# Fitting a minibinder to the UPF0310 protein NONO_c14720

A tryptophan on a short helix marks this site on NONO_c14720, a UPF0310 protein from Actinomycetes. Glycine, valine and leucine lie just beyond it, and the surrounding surface is rich in arginine. All structures and binding changes described here were computed, and none was checked by experiment.

Target sequence: MTRYWLAVVSRDHVRRAVALGIVQANHGKRAPMERLRPGDGLVFYSPRTGMREGDPVKSFTGLGTVDDRPVWQAEEQDGCFRPWRRAVGYRREAHDIPIETLRRELELTAVPNWGVVLRRGLVELSAHDFAVISRTMLGTAAAR

Starting binder, 66 residues: GYDYYYDYYTFEDMKEFIPPEVMKLLKKLKRKAGIPVDDSKESWKAVFKYMDENRDEVDAEFEKLQ

Predicted complex (target, then binder):
Amino acid sequence: MTRYWLAVVSRDHVRRAVALGIVQANHGKRAPMERLRPGDGLVFYSPRTGMREGDPVKSFTGLGTVDDRPVWQAEEQDGCFRPWRRAVGYRREAHDIPIETLRRELELTAVPNWGVVLRRGLVELSAHDFAVISRTMLGTAAAR
Amino acid sequence: GYDYYYDYYTFEDMKEFIPPEVMKLLKKLKRKAGIPVDDSKESWKAVFKYMDENRDEVDAEFEKLQ
Repeated sequence: MTRYWLAVVSRDHVRRAVALGIVQANHGKRAPMERLRPGDGLVFYSPRTGMREGDPVKSFTGLGTVDDRPVWQAEEQDGCFRPWRRAVGYRREAHDIPIETLRRELELTAVPNWGVVLRRGLVELSAHDFAVISRTMLGTAAAR
Repeated sequence: GYDYYYDYYTFEDMKEFIPPEVMKLLKKLKRKAGIPVDDSKESWKAVFKYMDENRDEVDAEFEKLQ
């Protein structure tokens, strides 16, 4: 069964993830990467351009499909950082969409505690919400 | 390295979308769990841990707000 996921990530990090064709969790943790399965849909939400700094963007900023390849552990910083990663097939034609433009259409944002839910950083989306976000990011007619 | 998400720092970014009644409920959960009601990082991380460990209770409480 295909699942759909929202990851909360700064825009700068989304751009790097898209350029590398990967996704990884906070501190490079393995468990969040194991929740993702091949074929799952993935969308990123970015509150800001950077983490805790930079400018607010409050937008969906990345869209992709989890690749068939299994989770693996990478090396960065001369071996000082060994993040667990999955490969992702990103839709490069997707454009950023402010969350406020979709707030009335999403089940995610219909409940009063949605800001608390997103604190988890990786949350499951309904198929409805993923379809609304993905169509909007890929098309101009839904961007209104 | 690169950090793609945090539970506490994500909460800080999302605070502007959290209405007063939800904040009141979060404070209530702190009191129930014996967590100091303040704005410290440690206090928020503790109540988030409590919420993750008690999802049915927490879901029921948030359903009452709708």

In the starting model, the binder's first helix made the most extensive contact. Its Met14 lay against target Tyr45, Trp114, Gly115 and Leu118, while its Glu16 paired with target Lys58. The following loop and helix 2 covered target Pro112, Asn113 and Val116, and Asp52 in helix 3 formed salt bridges to target Arg119 and Arg120. Each round mutated the incumbent, the best design up to that point.

## Round 1: V22L

With V22L, predicted affinity fell sharply. Val22, in binder helix 2, had rested against target Pro112 and Asn113, whereas the leucine variant could not be placed reliably. Leucine reaches farther than valine, so crowding was a plausible cause. The starting design remained the incumbent.

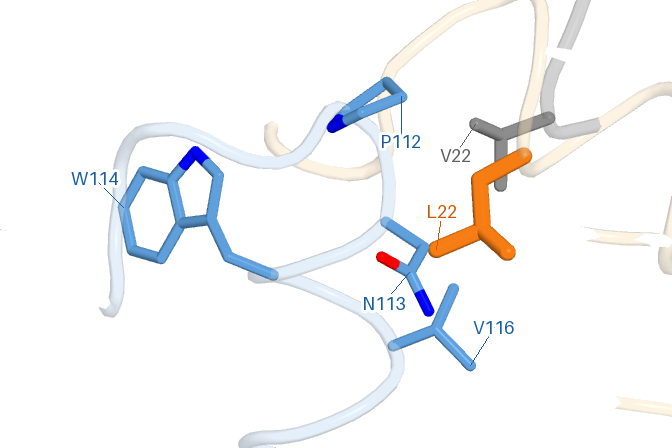
V22L near target Pro112, Asn113, Trp114 and Val116, with the old side chain in gray, the new one in orange and target residues in blue. Each close-up shows one of several predicted models, with close polar atoms joined by dashes; only those that persist from model to model count as bonds in the text.

## Round 2: F17Y

F17Y raised predicted affinity and became part of the incumbent. Phe17, at the end of binder helix 1, had leaned on target Trp114. Tyrosine kept that contact and also reached target Lys58 and Ile99. A ring tipped with a hydroxyl probably suited this boundary between nonpolar and charged surface.

The binder also shifted. Its Tyr8 gained a backbone hydrogen bond to target Arg48 and contact with Met51, and its Tyr9 moved from target Arg52 to Pro47. Binder Thr10 left target Arg119, and binder Met14 left target Tyr45, so the gain may not have been purely local.

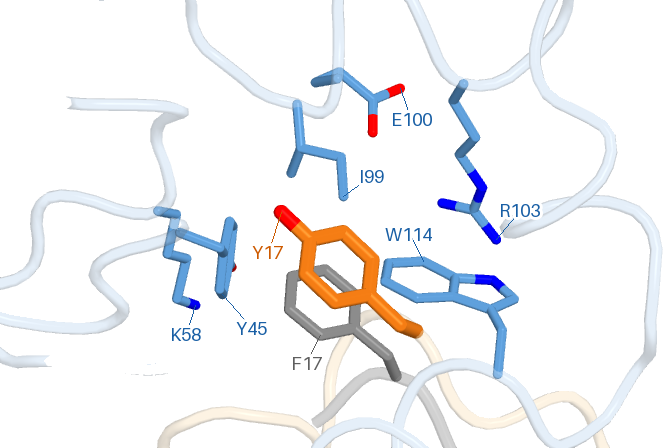
F17Y among target Tyr45, Lys58, Ile99, Arg103 and Trp114.

## Round 3: Y5I/L65A

The modelled interface deteriorated badly under Y5I/L65A, and the pair was discarded. Tyr5 in binder helix 1 had lain against target Arg120, while Leu65 in helix 4 only grazed target Pro112. The variant had no dependable bound arrangement. Losing an aromatic face beside arginine could have mattered, but so could trimming a leucine that might have supported the binder's fold.

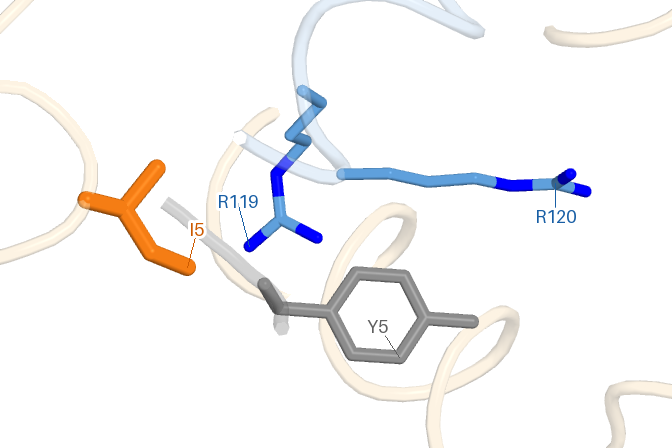
Y5I beside target Arg119 and Arg120.

## Round 4: D7Q/L65Y

D7Q/L65Y brought a large fall in predicted affinity, leaving the incumbent unchanged. Asp7 in binder helix 1 had no consistent target partner at this stage, and binder Leu65 was at the very edge of target Pro112. One mutation removed a negative charge and the other added bulk. The model found no convincing way to seat the variant, and the sparse earlier contacts did not explain why.

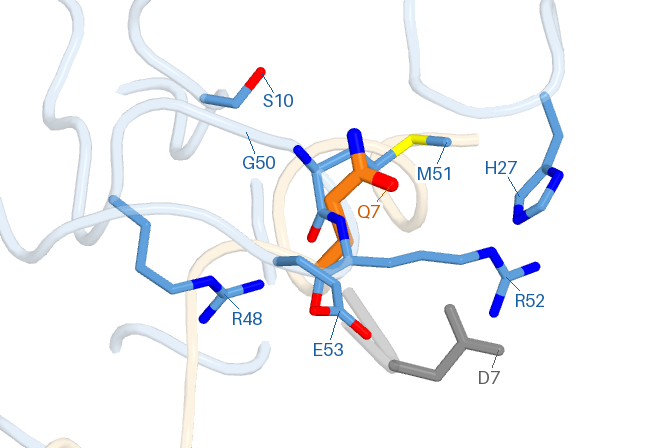
D7Q with target His27, Arg48, Met51 and Arg52.

## Round 5: Y4R

Predicted affinity fell with Y4R, which was not kept. Neither side chain made lasting target contact from this position early in binder helix 1. The binder nevertheless slid, restoring the starting contacts of its Tyr9, Thr10 and Met14 and releasing its Tyr8 from target Arg48 and Met51. Any effect of the mutation therefore appeared to be indirect.

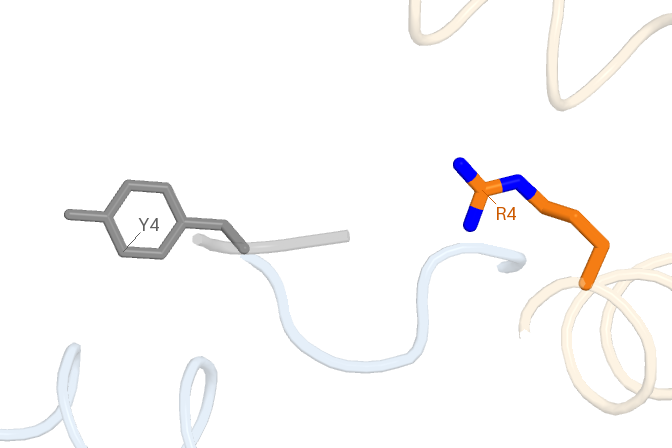
Y4R, with no target residue near enough to be drawn.

## Round 6: Y6F

Y6F lowered predicted affinity steeply, and the incumbent stood. Tyr6 in binder helix 1 had only brushed target Arg119 in the incumbent, yet removing its hydroxyl left the binder's placement uncertain. A polar role for that hydroxyl was conceivable, although so slight a contact could not account for the loss.

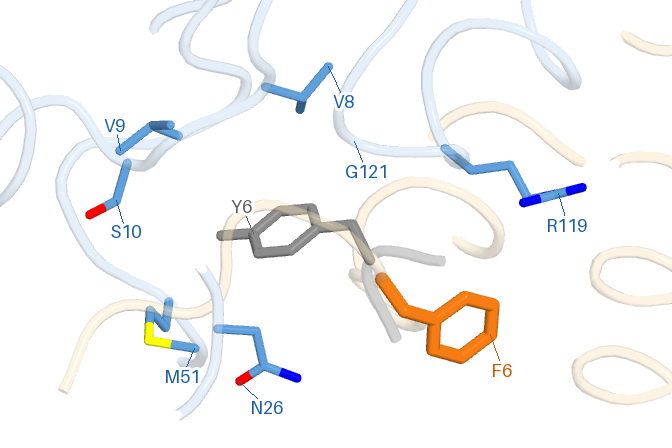
Y6F near target Val8, Asn26, Met51 and Arg119.

## Round 7: Y9F/D59L

After Y9F/D59L the modelled interface deteriorated severely, and neither mutation was retained. Tyr9 in binder helix 1 had nestled against target Pro47, Leu118 and Arg119 and hydrogen-bonded to the backbone of Gly115. Asp59 in binder helix 4 had been just within reach of target Arg120.

Phenylalanine could not make that hydrogen bond, and leucine removed a negative charge near an arginine. Either might have hurt, but the two came together and gave no trustworthy complex to inspect.

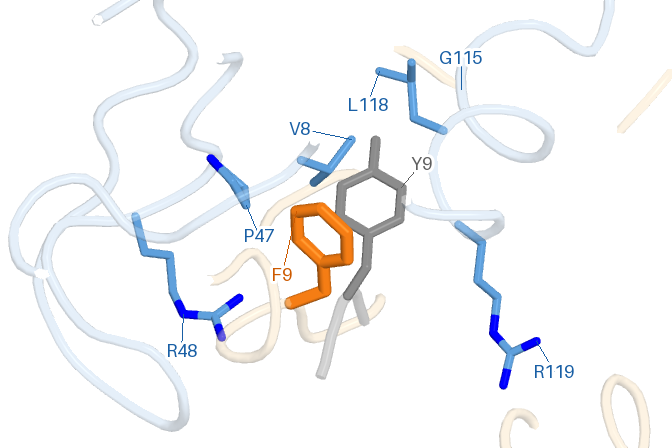
Y9F among target Pro47, Gly115, Leu118 and Arg119.

## Round 8: Y4H

Y4H reduced predicted affinity, so the incumbent kept its tyrosine. Histidine, like the residue it replaced, found no regular target partner. As the binder shifted, its Asp7 gained a salt bridge to target Arg119, its Thr10 met the same arginine, and its Tyr9 exchanged target Pro47 for Arg52. The contacts of binder Tyr8 were again lost.

Histidine is mostly neutral, so added positive charge was an unlikely common explanation for the two results at position 4. Tyrosine may instead have helped organize this end of the binder.

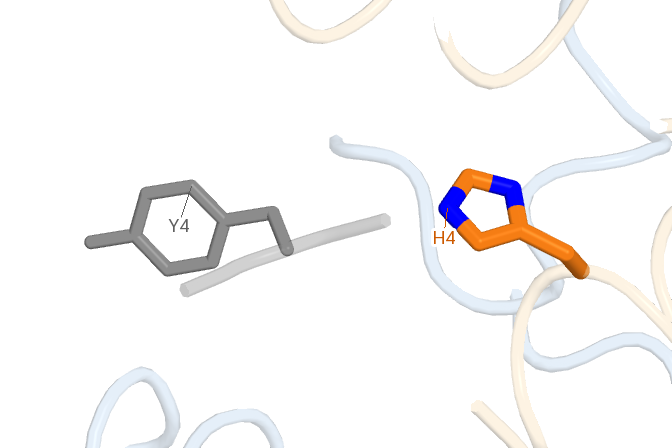
Y4H, with no target residue close enough to appear.

## Round 9: Y5E/E63A

With Y5E/E63A, predicted affinity rose sharply, and both mutations joined F17Y in the incumbent. Binder Tyr5 gave up its contact with target Arg120, and neither Glu5 nor position 63 in helix 4, before or after mutation, touched the target consistently.

The gains in contact came elsewhere as the binder resettled, with its Tyr6 against target His27 and Met51 and its Asp7 against target Arg119. Binder Tyr8 left target Arg48 and Met51, and binder Tyr9 left target Pro47. Those same losses had accompanied both position 4 mutations, so they were a poor guide to outcome.

Net charge was unchanged, but an acid had effectively moved from helix 4 to helix 1, perhaps complementing the basic target surface better. Neither mutation could be credited alone.

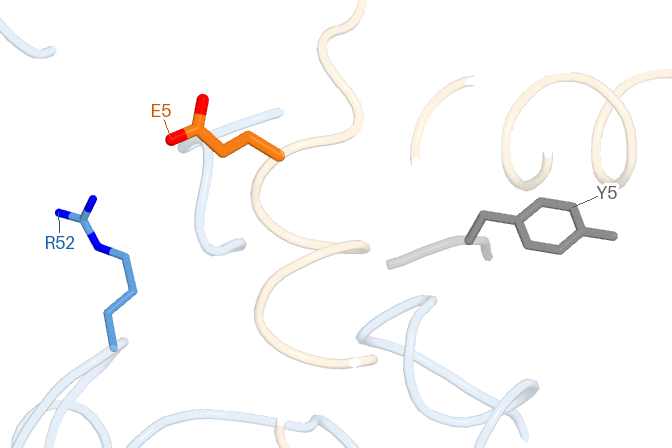
Y5E with target Arg52.

## Round 10: D13E

D13E caused a steep fall in predicted affinity and was dropped. Asp13 in binder helix 1 had sat against target Pro47 and Arg48. Glutamate preserved both contacts and even added a salt bridge to Arg48. Elsewhere, binder Leu26 lost target Val116, while binder Arg55 moved away from the like charge of target Arg120.

The longer side chain may have disturbed the overall fit. An exposed salt bridge often yields little once desolvation is paid for, and here it may not have offset the lost nonpolar contact.

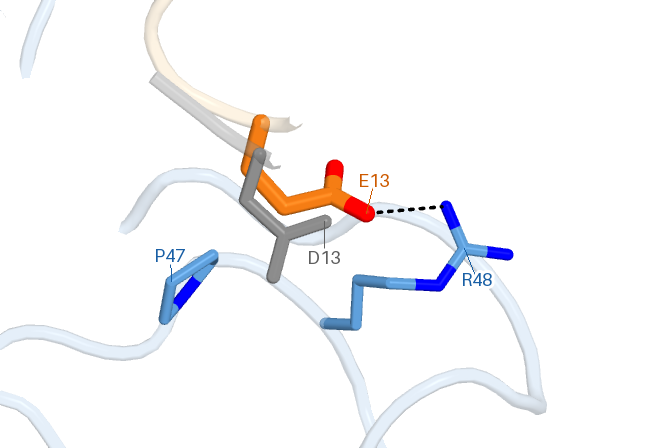
D13E beside target Pro47 and Arg48.

## Round 11: M14I/P19T

The modelled interface deteriorated greatly with M14I/P19T, and the incumbent held. Binder Met14 had fitted among target Tyr45, Trp114, Gly115 and Leu118, and Pro19, in the loop after helix 1, had met target Pro112. No reliable placement emerged for the variant.

Isoleucine branches close to the backbone and may have lacked methionine's flexible reach into this patch. Threonine also removed the loop's rigid proline ring, and the two effects could not be separated.

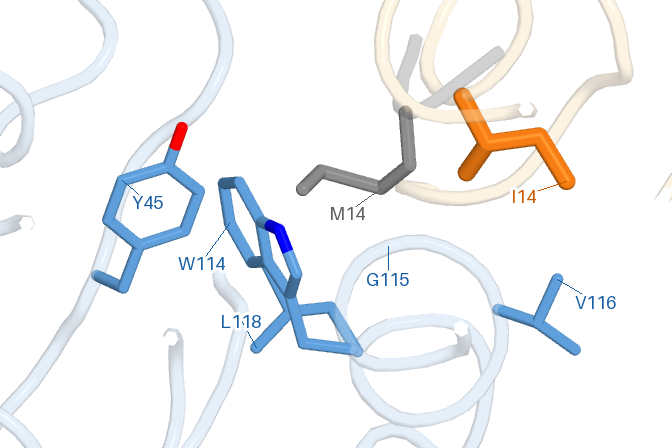
M14I among target Tyr45, Trp114, Gly115, Val116 and Leu118.

## Round 12: D13Y/D52E

Predicted affinity fell a long way with D13Y/D52E, which was set aside. Binder Tyr13 kept the aspartate's contacts with target Pro47 and Arg48, extended to Met51 and Arg52, and hydrogen-bonded to the target backbone from Gly50 to Arg52. Binder Glu52 bridged to target Arg119 and Arg120, where the incumbent's Asp52 had engaged only Arg119.

Despite these additions, binder Met14 lost target Leu118. As in round 10, a larger residue at position 13 coincided with lost nonpolar packing elsewhere, suggesting a limit on size, although D52E may have contributed.

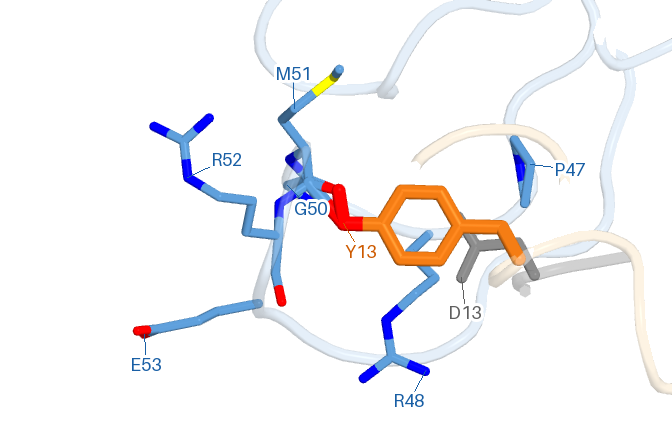
D13Y alongside target Pro47, Arg48, Gly50, Met51 and Arg52.

## Round 13: Y9L

Y9L made the modelled interface deteriorate markedly and was rejected. In this incumbent, binder Tyr9 lay against target Arg52, while the leucine variant had no well-defined position on the target. Leucine lacks both the flat ring that suits arginine and the hydroxyl. Together with round 7, this suggested a preference for tyrosine itself, though that round had included a second mutation.

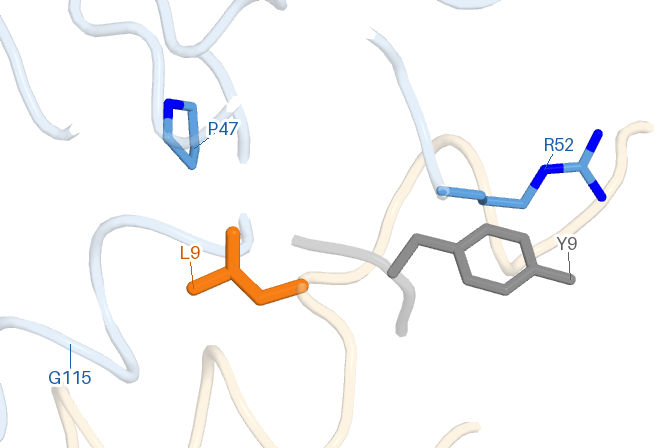
Y9L near target Pro47, Arg52 and Gly115.

## Round 14: E16T/D52L

Under E16T/D52L, predicted affinity dropped heavily, and the incumbent kept both acids. Binder Glu16 had formed a salt bridge with target Lys58, and binder Asp52 another with target Arg119. Neither replacement could pair with a positive charge, and the variant could not be seated with confidence. Lost charge complementarity was a likely cause, with each bridge's share unknown.

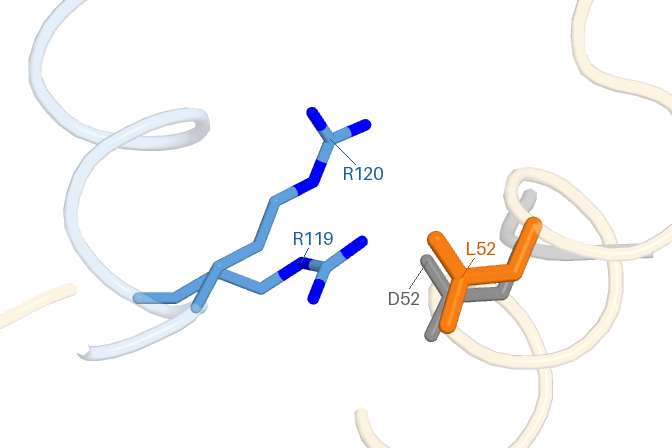
D52L beside target Arg119 and Arg120.

## Round 15: P19M/F48Q

P19M/F48Q produced a major deterioration in the modelled interface and went no further. Binder Pro19 had rested on target Pro112, and Phe48 in binder helix 3 on target Arg119. How the variant would sit remained unresolved. Methionine may have loosened the loop, while glutamine removed a broad nonpolar face from beside the arginine. Both replacements of Pro19 had fared poorly, but neither was tested alone.

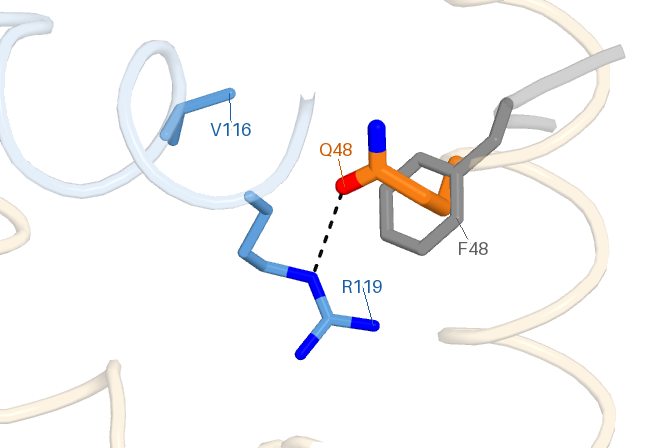
F48Q with target Val116 and Arg119.

## Round 16: D7A/T10I

The modelled interface improved with D7A/T10I, and this variant became the incumbent. In binder helix 1, Ala7 still touched target Arg119, although the aspartate's salt bridge was gone. Ile10 kept threonine's contact with that arginine and also reached target Val8. Binder Tyr2 gained a hydrogen bond to the backbone of target Arg120.

Isoleucine plausibly offered a better nonpolar match to the valine and the arginine's aliphatic stem. Both new residues also favor helices more than those they replaced, and the gain could be assigned only to the pair.

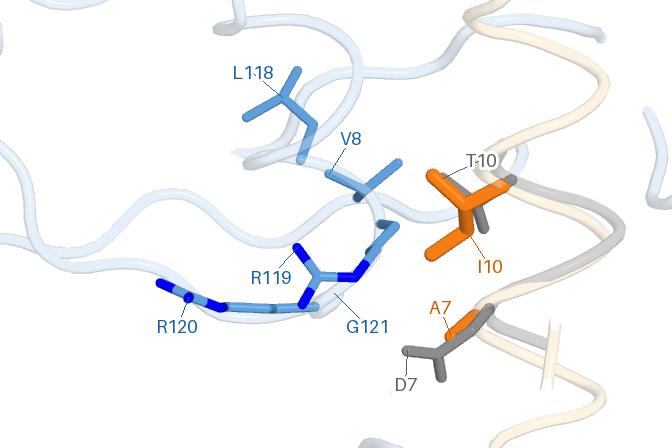
D7A/T10I near target Val8, Leu118, Arg119 and Arg120.

## The resulting design

The best design overall carried Y5E/D7A/T10I/F17Y/E63A. Its predicted affinity was far above that of the start, and its interface was modelled with confidence.

Final sequence: GYDYEYAYYIFEDMKEYIPPEVMKLLKKLKRKAGIPVDDSKESWKAVFKYMDENRDEVDAEFAKLQ

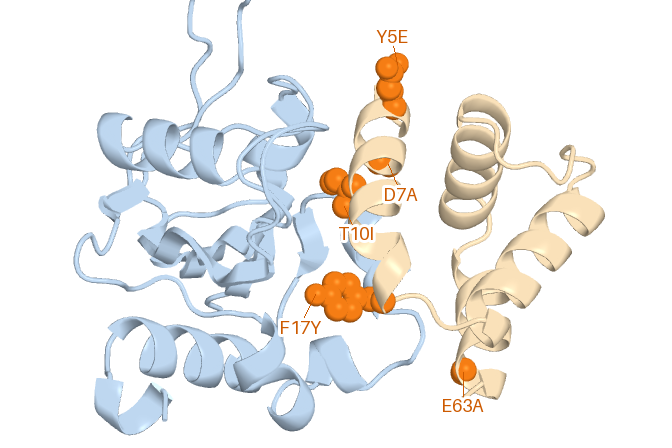
The whole final complex, with the target in pale blue, the binder in pale orange and the side chains that differ from the start as orange spheres.

## What this target wants from a binder

The predictions favored a closely fitted nonpolar center around target Trp114, with flexible methionine at binder position 14 and tyrosine at 17, which finally lay against target Trp114 and Arg103. Binder Ile18, Pro19, the compact Val22 and Leu26 covered the neighboring surface. Along helix 1, the models preferred tyrosines at positions 6 and 9, the former ending with a hydrogen bond to the backbone of target Val8, and a short aspartate at 13.

Around target Arg119, the favored design placed nonpolar Ala7, Ile10 and Phe48 together with acidic Asp52, while its Glu16 answered target Lys58. Away from direct contact, it kept Tyr4 and carried Glu5 with Ala63. Several of these preferences rested only on paired mutations or modelled contacts.

The predictions argued against enlarging binder positions 13 and 22, replacing the tyrosines at 4, 6 and 9, or removing the acids at 16 and 52 together. They also disfavored extra salt bridges and hydrogen bonds when these came with lost packing against target Val116 or Leu118.